Engineer: A lysine on one strand of the target meets the starting antibody Fv through both a salt bridge and backbone hydrogen bonds. The target is the Chlamydia UPF0235 protein CPn_0497.

Target sequence: MDDSWILEVKVTPKAKENKIVGFDGQALKVRVTEPPEKGKANDAVISLLAKALSLPKRDVTLIAGETSRKKKFLLPNRVQDIIFSLHIDV

Starting Fv: VH: QVQLQQWGAGLLKPSETLSLTCAVYGGSIDGYLWSWIRQPPGKGLEWIGEIYNEVIINYNPSLKSRVTMSVDTSKNQFSLKVSSVTAADTAVYFCARINVNGDEMDVWGKGTTVTVSS VL: QSVLTQPPSASGTPGQRVSISCSGSSSNIGLFSVWWYQQLPGTAPKLLIFNNNERPSGVPDRFSGSKSGTSASLAISGLRSEDEADYYCAARYNYTIPRVFGTGTKVTVL

In silico complex, binder last:
Amino acid sequence: MDDSWILEVKVTPKAKENKIVGFDGQALKVRVTEPPEKGKANDAVISLLAKALSLPKRDVTLIAGETSRKKKFLLPNRVQDIIFSLHIDV
Amino acid sequence: QVQLQQWGAGLLKPSETLSLTCAVYGGSIDGYLWSWIRQPPGKGLEWIGEIYNEVIINYNPSLKSRVTMSVDTSKNQFSLKVSSVTAADTAVYFCARINVNGDEMDVWGKGTTVTVSS
Amino acid sequence: QSVLTQPPSASGTPGQRVSISCSGSSSNIGLFSVWWYQQLPGTAPKLLIFNNNERPSGVPDRFSGSKSGTSASLAISGLRSEDEADYYCAARYNYTIPRVFGTGTKVTVL
Repeated sequence: MDDSWILEVKVTPKAKENKIVGFDGQALKVRVTEPPEKGKANDAVISLLAKALSLPKRDVTLIAGETSRKKKFLLPNRVQDIIFSLHIDV
Repeated sequence: QVQLQQWGAGLLKPSETLSLTCAVYGGSIDGYLWSWIRQPPGKGLEWIGEIYNEVIINYNPSLKSRVTMSVDTSKNQFSLKVSSVTAADTAVYFCARINVNGDEMDVWGKGTTVTVSS
Repeated sequence: QSVLTQPPSASGTPGQRVSISCSGSSSNIGLFSVWWYQQLPGTAPKLLIFNNNERPSGVPDRFSGSKSGTSASLAISGLRSEDEADYYCAARYNYTIPRVFGTGTKVTVL
């Protein structure tokens, strides 16, 4: 089994667009258009990360912060280089 | 309320494999990070590794080639193995729970003394 | 194998304030939160401060934490004899290696 990595994400819901903004200290900032209610923002963040990292959604696991803007996701180690490379484009 | 009970062989010869187990009482093993930390006599704390459920997060790079951690969810236990031990592995070994929200080690076992003879 | 550097000892008399530094780098303390653990003699460590300056339930407010730049500090005001212990800071080492402990500070109450 591939080793995994825990990524801290800070989510802005109800934004203009779905976007990975970049790291702000320890957390990756992410914007989603969906509202926070009924897990909609969580589903949008999962979809955004999965798409950006070329992972199936099942490999993007929310492990903390279900009702908080500060969330933690379990991701495969193999995508670390991808995510650090993507956020630099801001 | 949550308590950790740990056990394992306390006296080893060089080249043997250290094997320790930590049982979780008063809570579930699922949904938390679990860690092993060691403390050589008269020295400070050294993080060994951590695991989320059955998924390895990472090991201390200085130990990674010799360390294996595992979880047995049916027994509500997690374990540490350190292969090819030497006198440098003599220490008190602690298991701990890490709360994923704040990343704090909020529950600790009482420690197991492991001595590697010469 | 990198560690956070603490003074090996600190001391004070009852009622005094004692401060313990924890020196790291831009890749650990500069980016990530700091935790503090108290280890009474012969016992396992226990959580004292998390997230730089937050106290868990049951930890008195005479314990306080702070962080500035690449360093953190634990302060014990109103020092008591039961505060005689070893104190360890901890932080994430970097984005991928989640833990490193400080070298430890023995606090003695004179």

Analyst: That lysine is target K72, with numbering sequential along each chain rather than by an antibody scheme. Every structure and outcome here is a prediction, with no measured affinity behind it. Each step is compared with the reference, the best design so far.

Engineer: In which direction do heavy D103K and light R92V push binding?

Analyst: Far downward, in the prediction. Heavy D103 in CDR-H3 forms the salt bridge with target K72, while light R92 only grazes target W5 and I6. The variant cannot be placed reliably. Lysine facing lysine plausibly repels, but the changes are not separated.

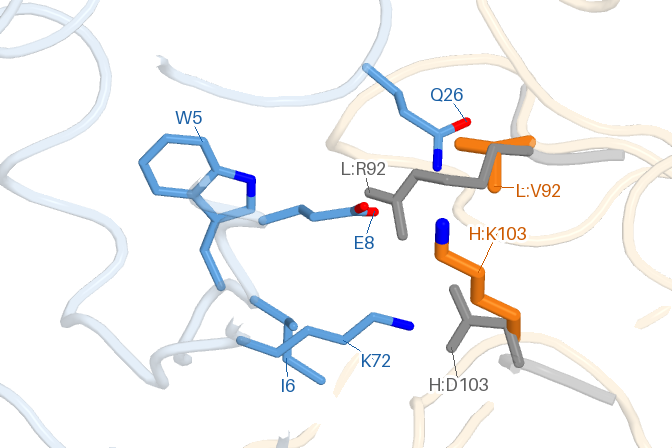
Heavy D103K and light R92V are laid onto the earlier pose near target W5, I6, E8, Q26 and K72, with old side chains gray, new ones orange and target residues blue. The close-ups each come from a single predicted structure, whose polar contacts are dashed; the description keeps to bonds found in a majority of the models.

Engineer: Is complex formation favoured or disfavoured by heavy Y52I with heavy N101Y?

Analyst: Strongly disfavoured, as modelled. Heavy Y52 in CDR-H2 rests on target I63, and heavy N101 makes a backbone hydrogen bond to target K72. No dependable arrangement emerges to show which change does the harm.

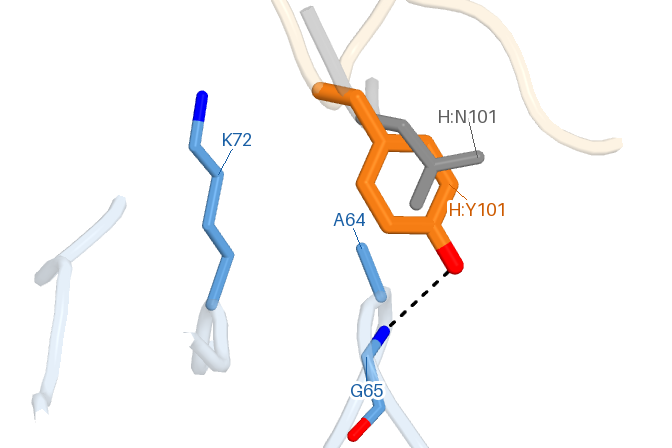
Heavy N101Y is shown with target A64, G65 and K72.

Engineer: Is light Y95N better, worse or the same as the reference?

Analyst: Far worse, by prediction. This CDR-L3 tyrosine lies against target F23, Q26 and F84 and hydrogen-bonds to the target G25 backbone. With asparagine the binding mode is uncertain, probably because a small amide cannot replace a ring against aromatic neighbours.

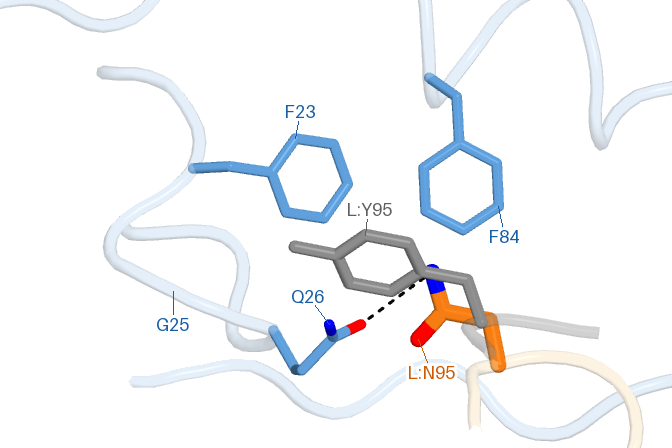
Light Y95N is shown with target F23, G25, Q26 and F84.

Engineer: Suppose heavy N101L goes in. What happens to binding?

Analyst: Predicted binding increases, and this becomes the reference. Leucine keeps the backbone hydrogen bond to target K72, adds another to K70, and packs against A64, G65 and K70. Heavy V100 gains packing on target K72, though heavy V55 loses target L74. Small residues and a lysine's hydrocarbon stem likely suit a nonpolar partner.

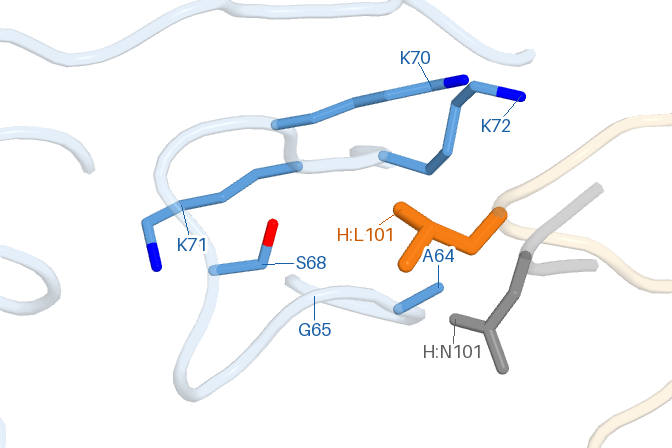
Heavy N101L is shown with target A64, G65, S68 and K70 to K72.

Engineer: Classify the effect of light S33K with light Y95N on binding.

Analyst: Greatly decreased, as computed. Light S33 has a backbone hydrogen bond to target Q26, which lysine merely brushes. Light N95 retains target F84 but loses F23, G25 and Q26. That echoes Y95N alone, leaving the lysine's share unclear.

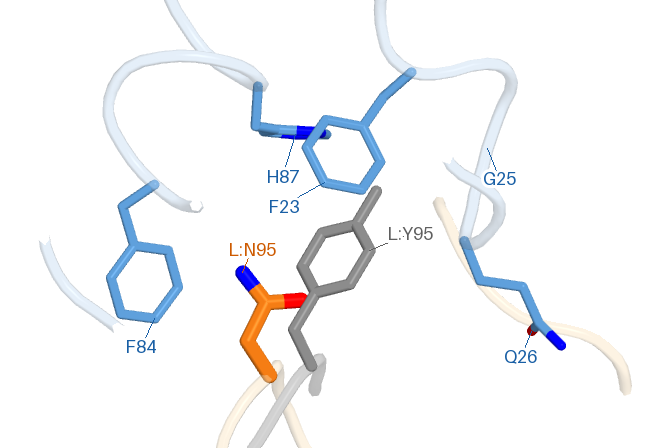
Light Y95N is shown with target F23, G25, Q26, F84 and H87.

Engineer: Compare heavy Y52W with the reference: which binds more tightly?

Analyst: The reference is predicted to. Tryptophan keeps the contact with target I63 and also reaches L74, so the contacts do not explain the decline. Touching more of the target is no guarantee of a better fit.

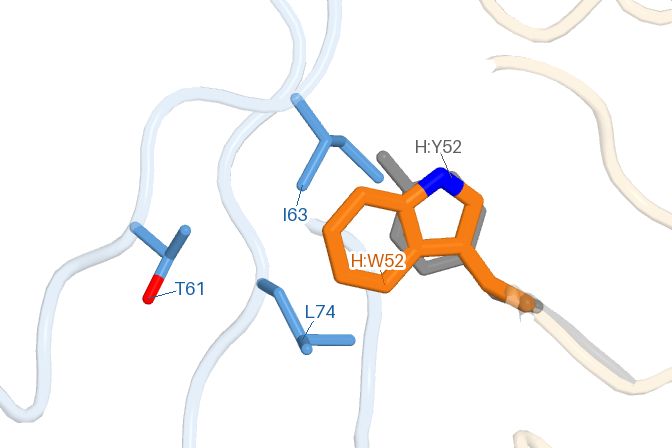
Heavy Y52W is shown with target T61, I63 and L74.

Engineer: Which way do heavy I56V and I57T move binding?

Analyst: Upward in the prediction, and both join the reference. In CDR-H2, heavy I56 only skims target S4, whereas valine settles against S4, W5 and I6. Heavy T57 gives up the isoleucine's contact with target I6, and heavy V55 gains a backbone-to-backbone hydrogen bond with target S4. The smaller side chains may let the loop sit closer to this strand, but neither earns the credit alone.

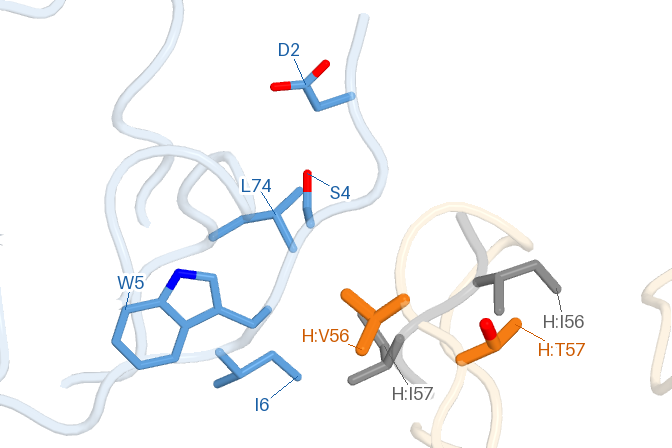
Heavy I56V and I57T are shown with target D2, S4, W5, I6 and L74.

Engineer: Does heavy N99D favour or disfavour the complex?

Analyst: Neither; predicted binding is about the same, and the reference stays. Neither residue at this CDR-H3 position holds a lasting target contact, which may be why the charge is tolerated. Light Y95 loses its packing on target G25 without evident cost.

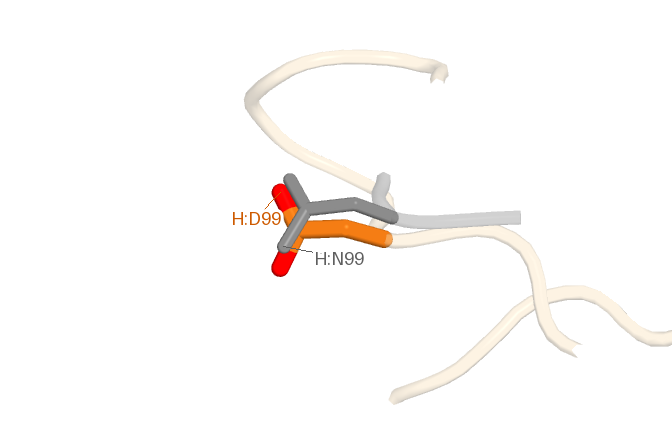
Heavy N99D is shown, with no target residue close enough to draw.

Engineer: Is heavy V100L better, worse or the same?

Analyst: About the same, as modelled, so valine stays. Leucine preserves packing on target I63 and A64 and the backbone hydrogen bond to K72. Packing on K72 goes, as do heavy L101's on target K71 and light Y95's on target G25. Either aliphatic residue seems adequate.

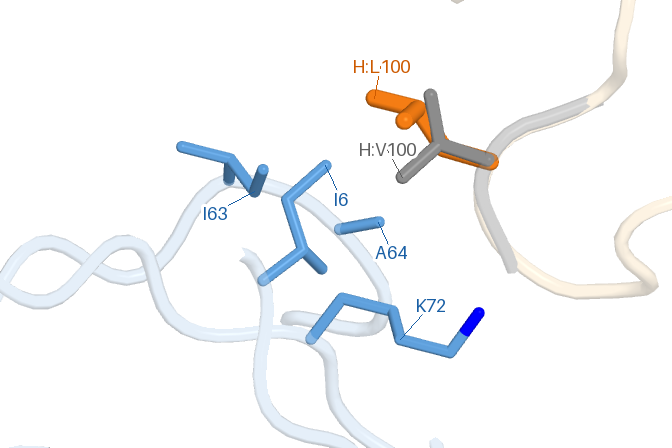
Heavy V100L is shown with target I6, I63, A64 and K72.

Engineer: What happens if heavy Y52L and light S33V go in together?

Analyst: Predicted binding decreases. Leucine trades the ring's packing on target I63 for glancing contact with I6, I63 and L74. Light V33 keeps the backbone hydrogen bond to target Q26 and adds packing there. The lost ring is the likelier cause, though it is not isolated.

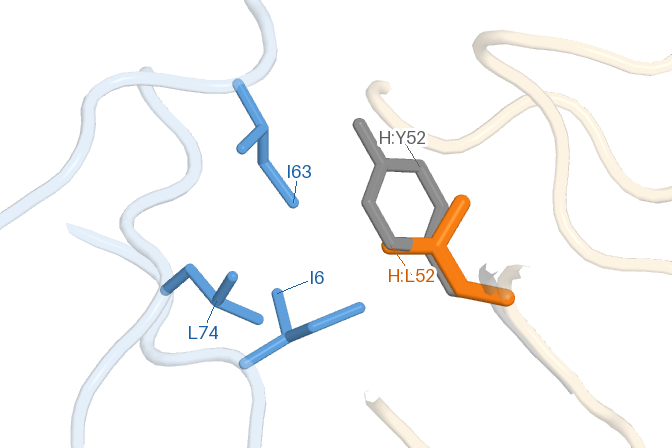
Heavy Y52L is shown with target I6, I63 and L74.

Engineer: Is binding increased, decreased or unchanged by heavy D103G with light L31I?

Analyst: Sharply decreased, by prediction, with no trustworthy placement. Light L31 in CDR-L1 hardly reaches target G25 and Q26. Heavy D103 pairs with target K72, despite the like charge of target E8 nearby. Glycine removes that pairing and may loosen the loop, making it the stronger suspect.

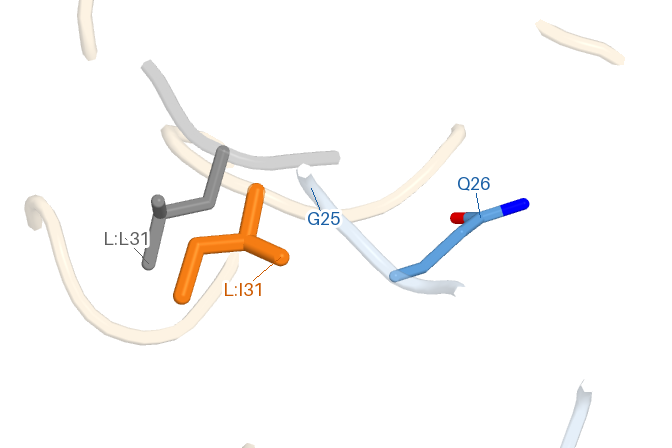
Light L31I is shown with target G25 and Q26.

Engineer: Which binds more tightly, the reference or heavy Y52E with heavy D103E?

Analyst: The reference, by a wide computed margin. The variant's position is unresolved. Heavy E52 would put a charge against nonpolar target I63, while heavy E103 keeps its charge but has a longer reach near target K72 and E8. Either could hurt.

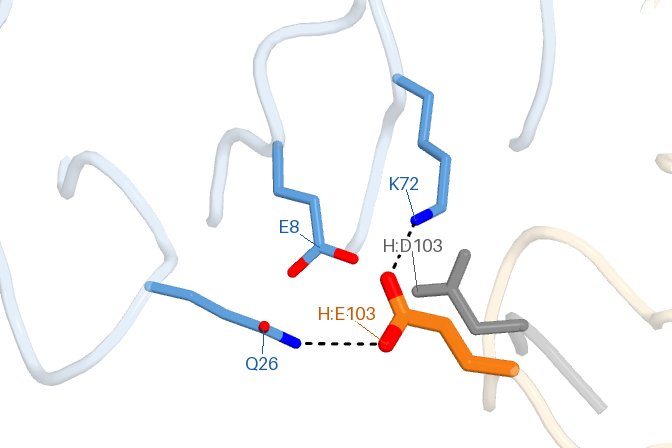
Heavy D103E is shown with target E8, Q26 and K72.

Engineer: In which direction does heavy V56P push binding?

Analyst: Downward, as modelled. Valine's packing on target S4, W5 and I6 shrinks to a faint touch on S4. Heavy V55 loses its backbone bond to target S4 and heavy L101 loses target K71, although light T96 gains target Q80. Proline's constrained backbone probably disturbs the fit along the strand.

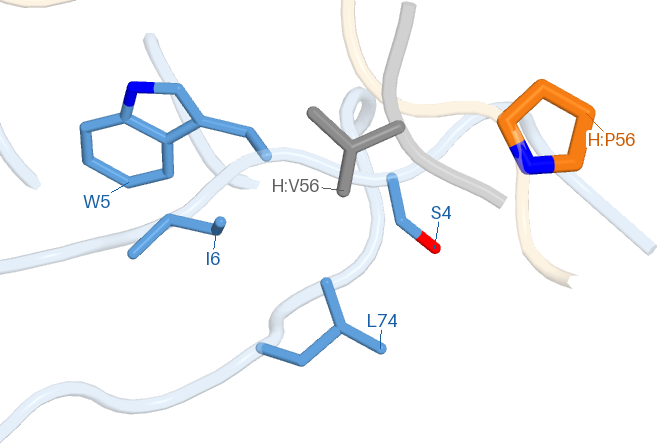
Heavy V56P is shown with target S4, W5, I6 and L74.

Engineer: Is the complex favoured or disfavoured by heavy Y52F with heavy L101Y?

Analyst: Disfavoured, in the prediction. Heavy F52 still rests on target I63. Heavy Y101 keeps the backbone bonds and loses target K71, but gains packing and a hydrogen bond at target S68. These contacts offer no clear explanation.

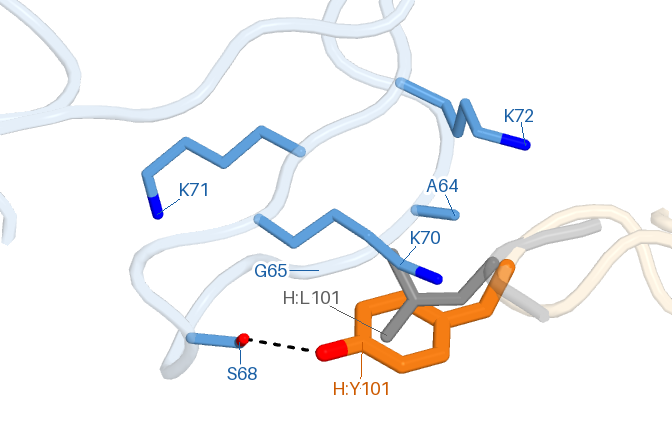
Heavy L101Y is shown with target A64, G65, S68 and K70 to K72.

Engineer: Is heavy Y52D with heavy L101M better, worse or the same?

Analyst: Far worse, as computed, and no credible pose remains. Methionine is nonpolar like the leucine lying along target A64, G65, K70 and K71, whereas aspartate replaces the ring on target I63 with a charge. Aspartate looks more disruptive, but that is an inference.

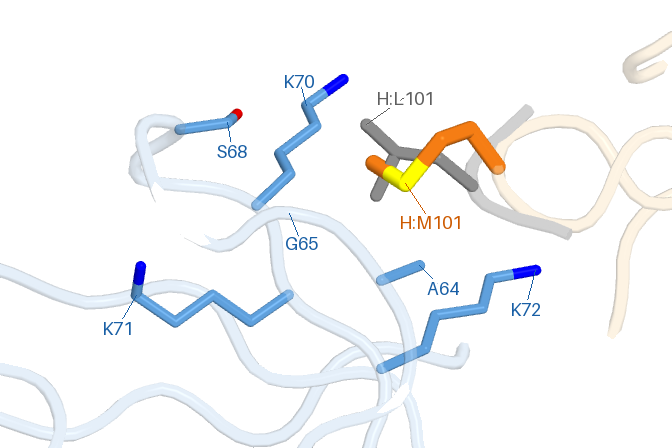
Heavy L101M is shown with target A64, G65, S68 and K70 to K72.

Engineer: Suppose heavy Y52L comes with light Y95F. What happens?

Analyst: Predicted binding decreases. Heavy L52 only grazes target I63 and L74. Light F95 keeps target F23 and F84 and adds Q26 and H87, but loses the packing and hydrogen bond at G25. Since Y52L appears in another losing pair, the cost of removing this hydroxyl is unknown.

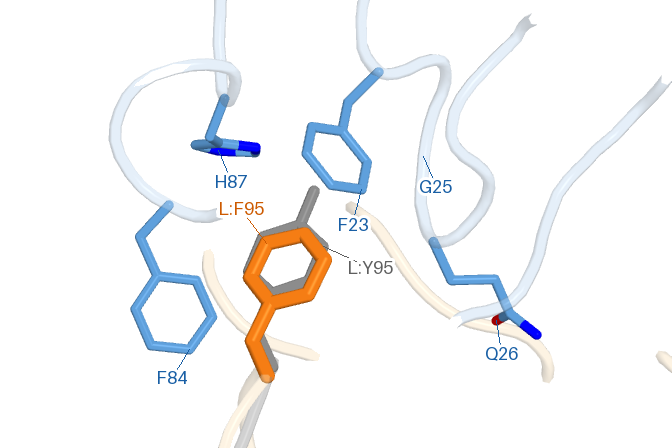
Light Y95F is shown with target F23, G25, Q26, F84 and H87.

Engineer: Which design comes out best overall?

Analyst: The one carrying heavy I56V, I57T and N101L. It is predicted to be far better than the start, with a confidently modelled interface.

Final Fv: VH: QVQLQQWGAGLLKPSETLSLTCAVYGGSIDGYLWSWIRQPPGKGLEWIGEIYNEVVTNYNPSLKSRVTMSVDTSKNQFSLKVSSVTAADTAVYFCARINVLGDEMDVWGKGTTVTVSS VL: QSVLTQPPSASGTPGQRVSISCSGSSSNIGLFSVWWYQQLPGTAPKLLIFNNNERPSGVPDRFSGSKSGTSASLAISGLRSEDEADYYCAARYNYTIPRVFGTGTKVTVL

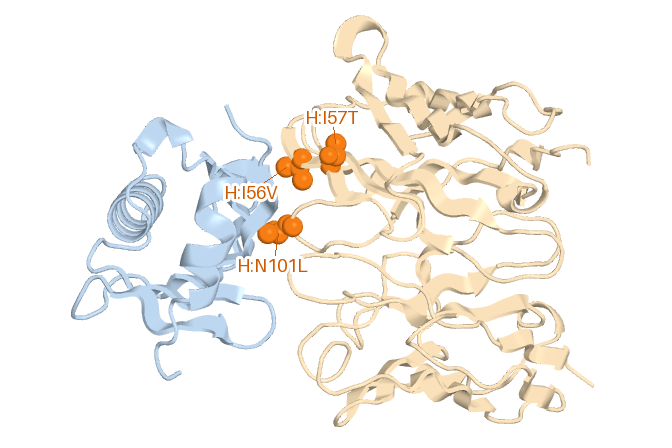
The whole final complex shows the target in pale blue and the binder in pale orange, with side chains that differ from the start as orange spheres.

Engineer: What does this target want from a binder?

Analyst: The predictions favour nonpolar packing alongside backbone hydrogen bonds to its strands. In CDR-H3, that means valine or leucine at heavy 100 against target I63 and A64, leucine at heavy 101 against target A64, G65, K70 and K71, and heavy D103 paired with target K72. In CDR-H2, they favour heavy Y52 on target I63, and heavy V56, accompanied by T57, along target S4 to I6, with the heavy V55 backbone bonded to S4. Light Y95 supplies a ring for target F23 and F84, and light S33 a backbone bond to target Q26.

They disfavour asparagine at light 95, proline at heavy 56 and tryptophan at heavy 52. Every other replacement of heavy Y52 or D103 also fares worse, though always beside a second change, so those warnings are less certain.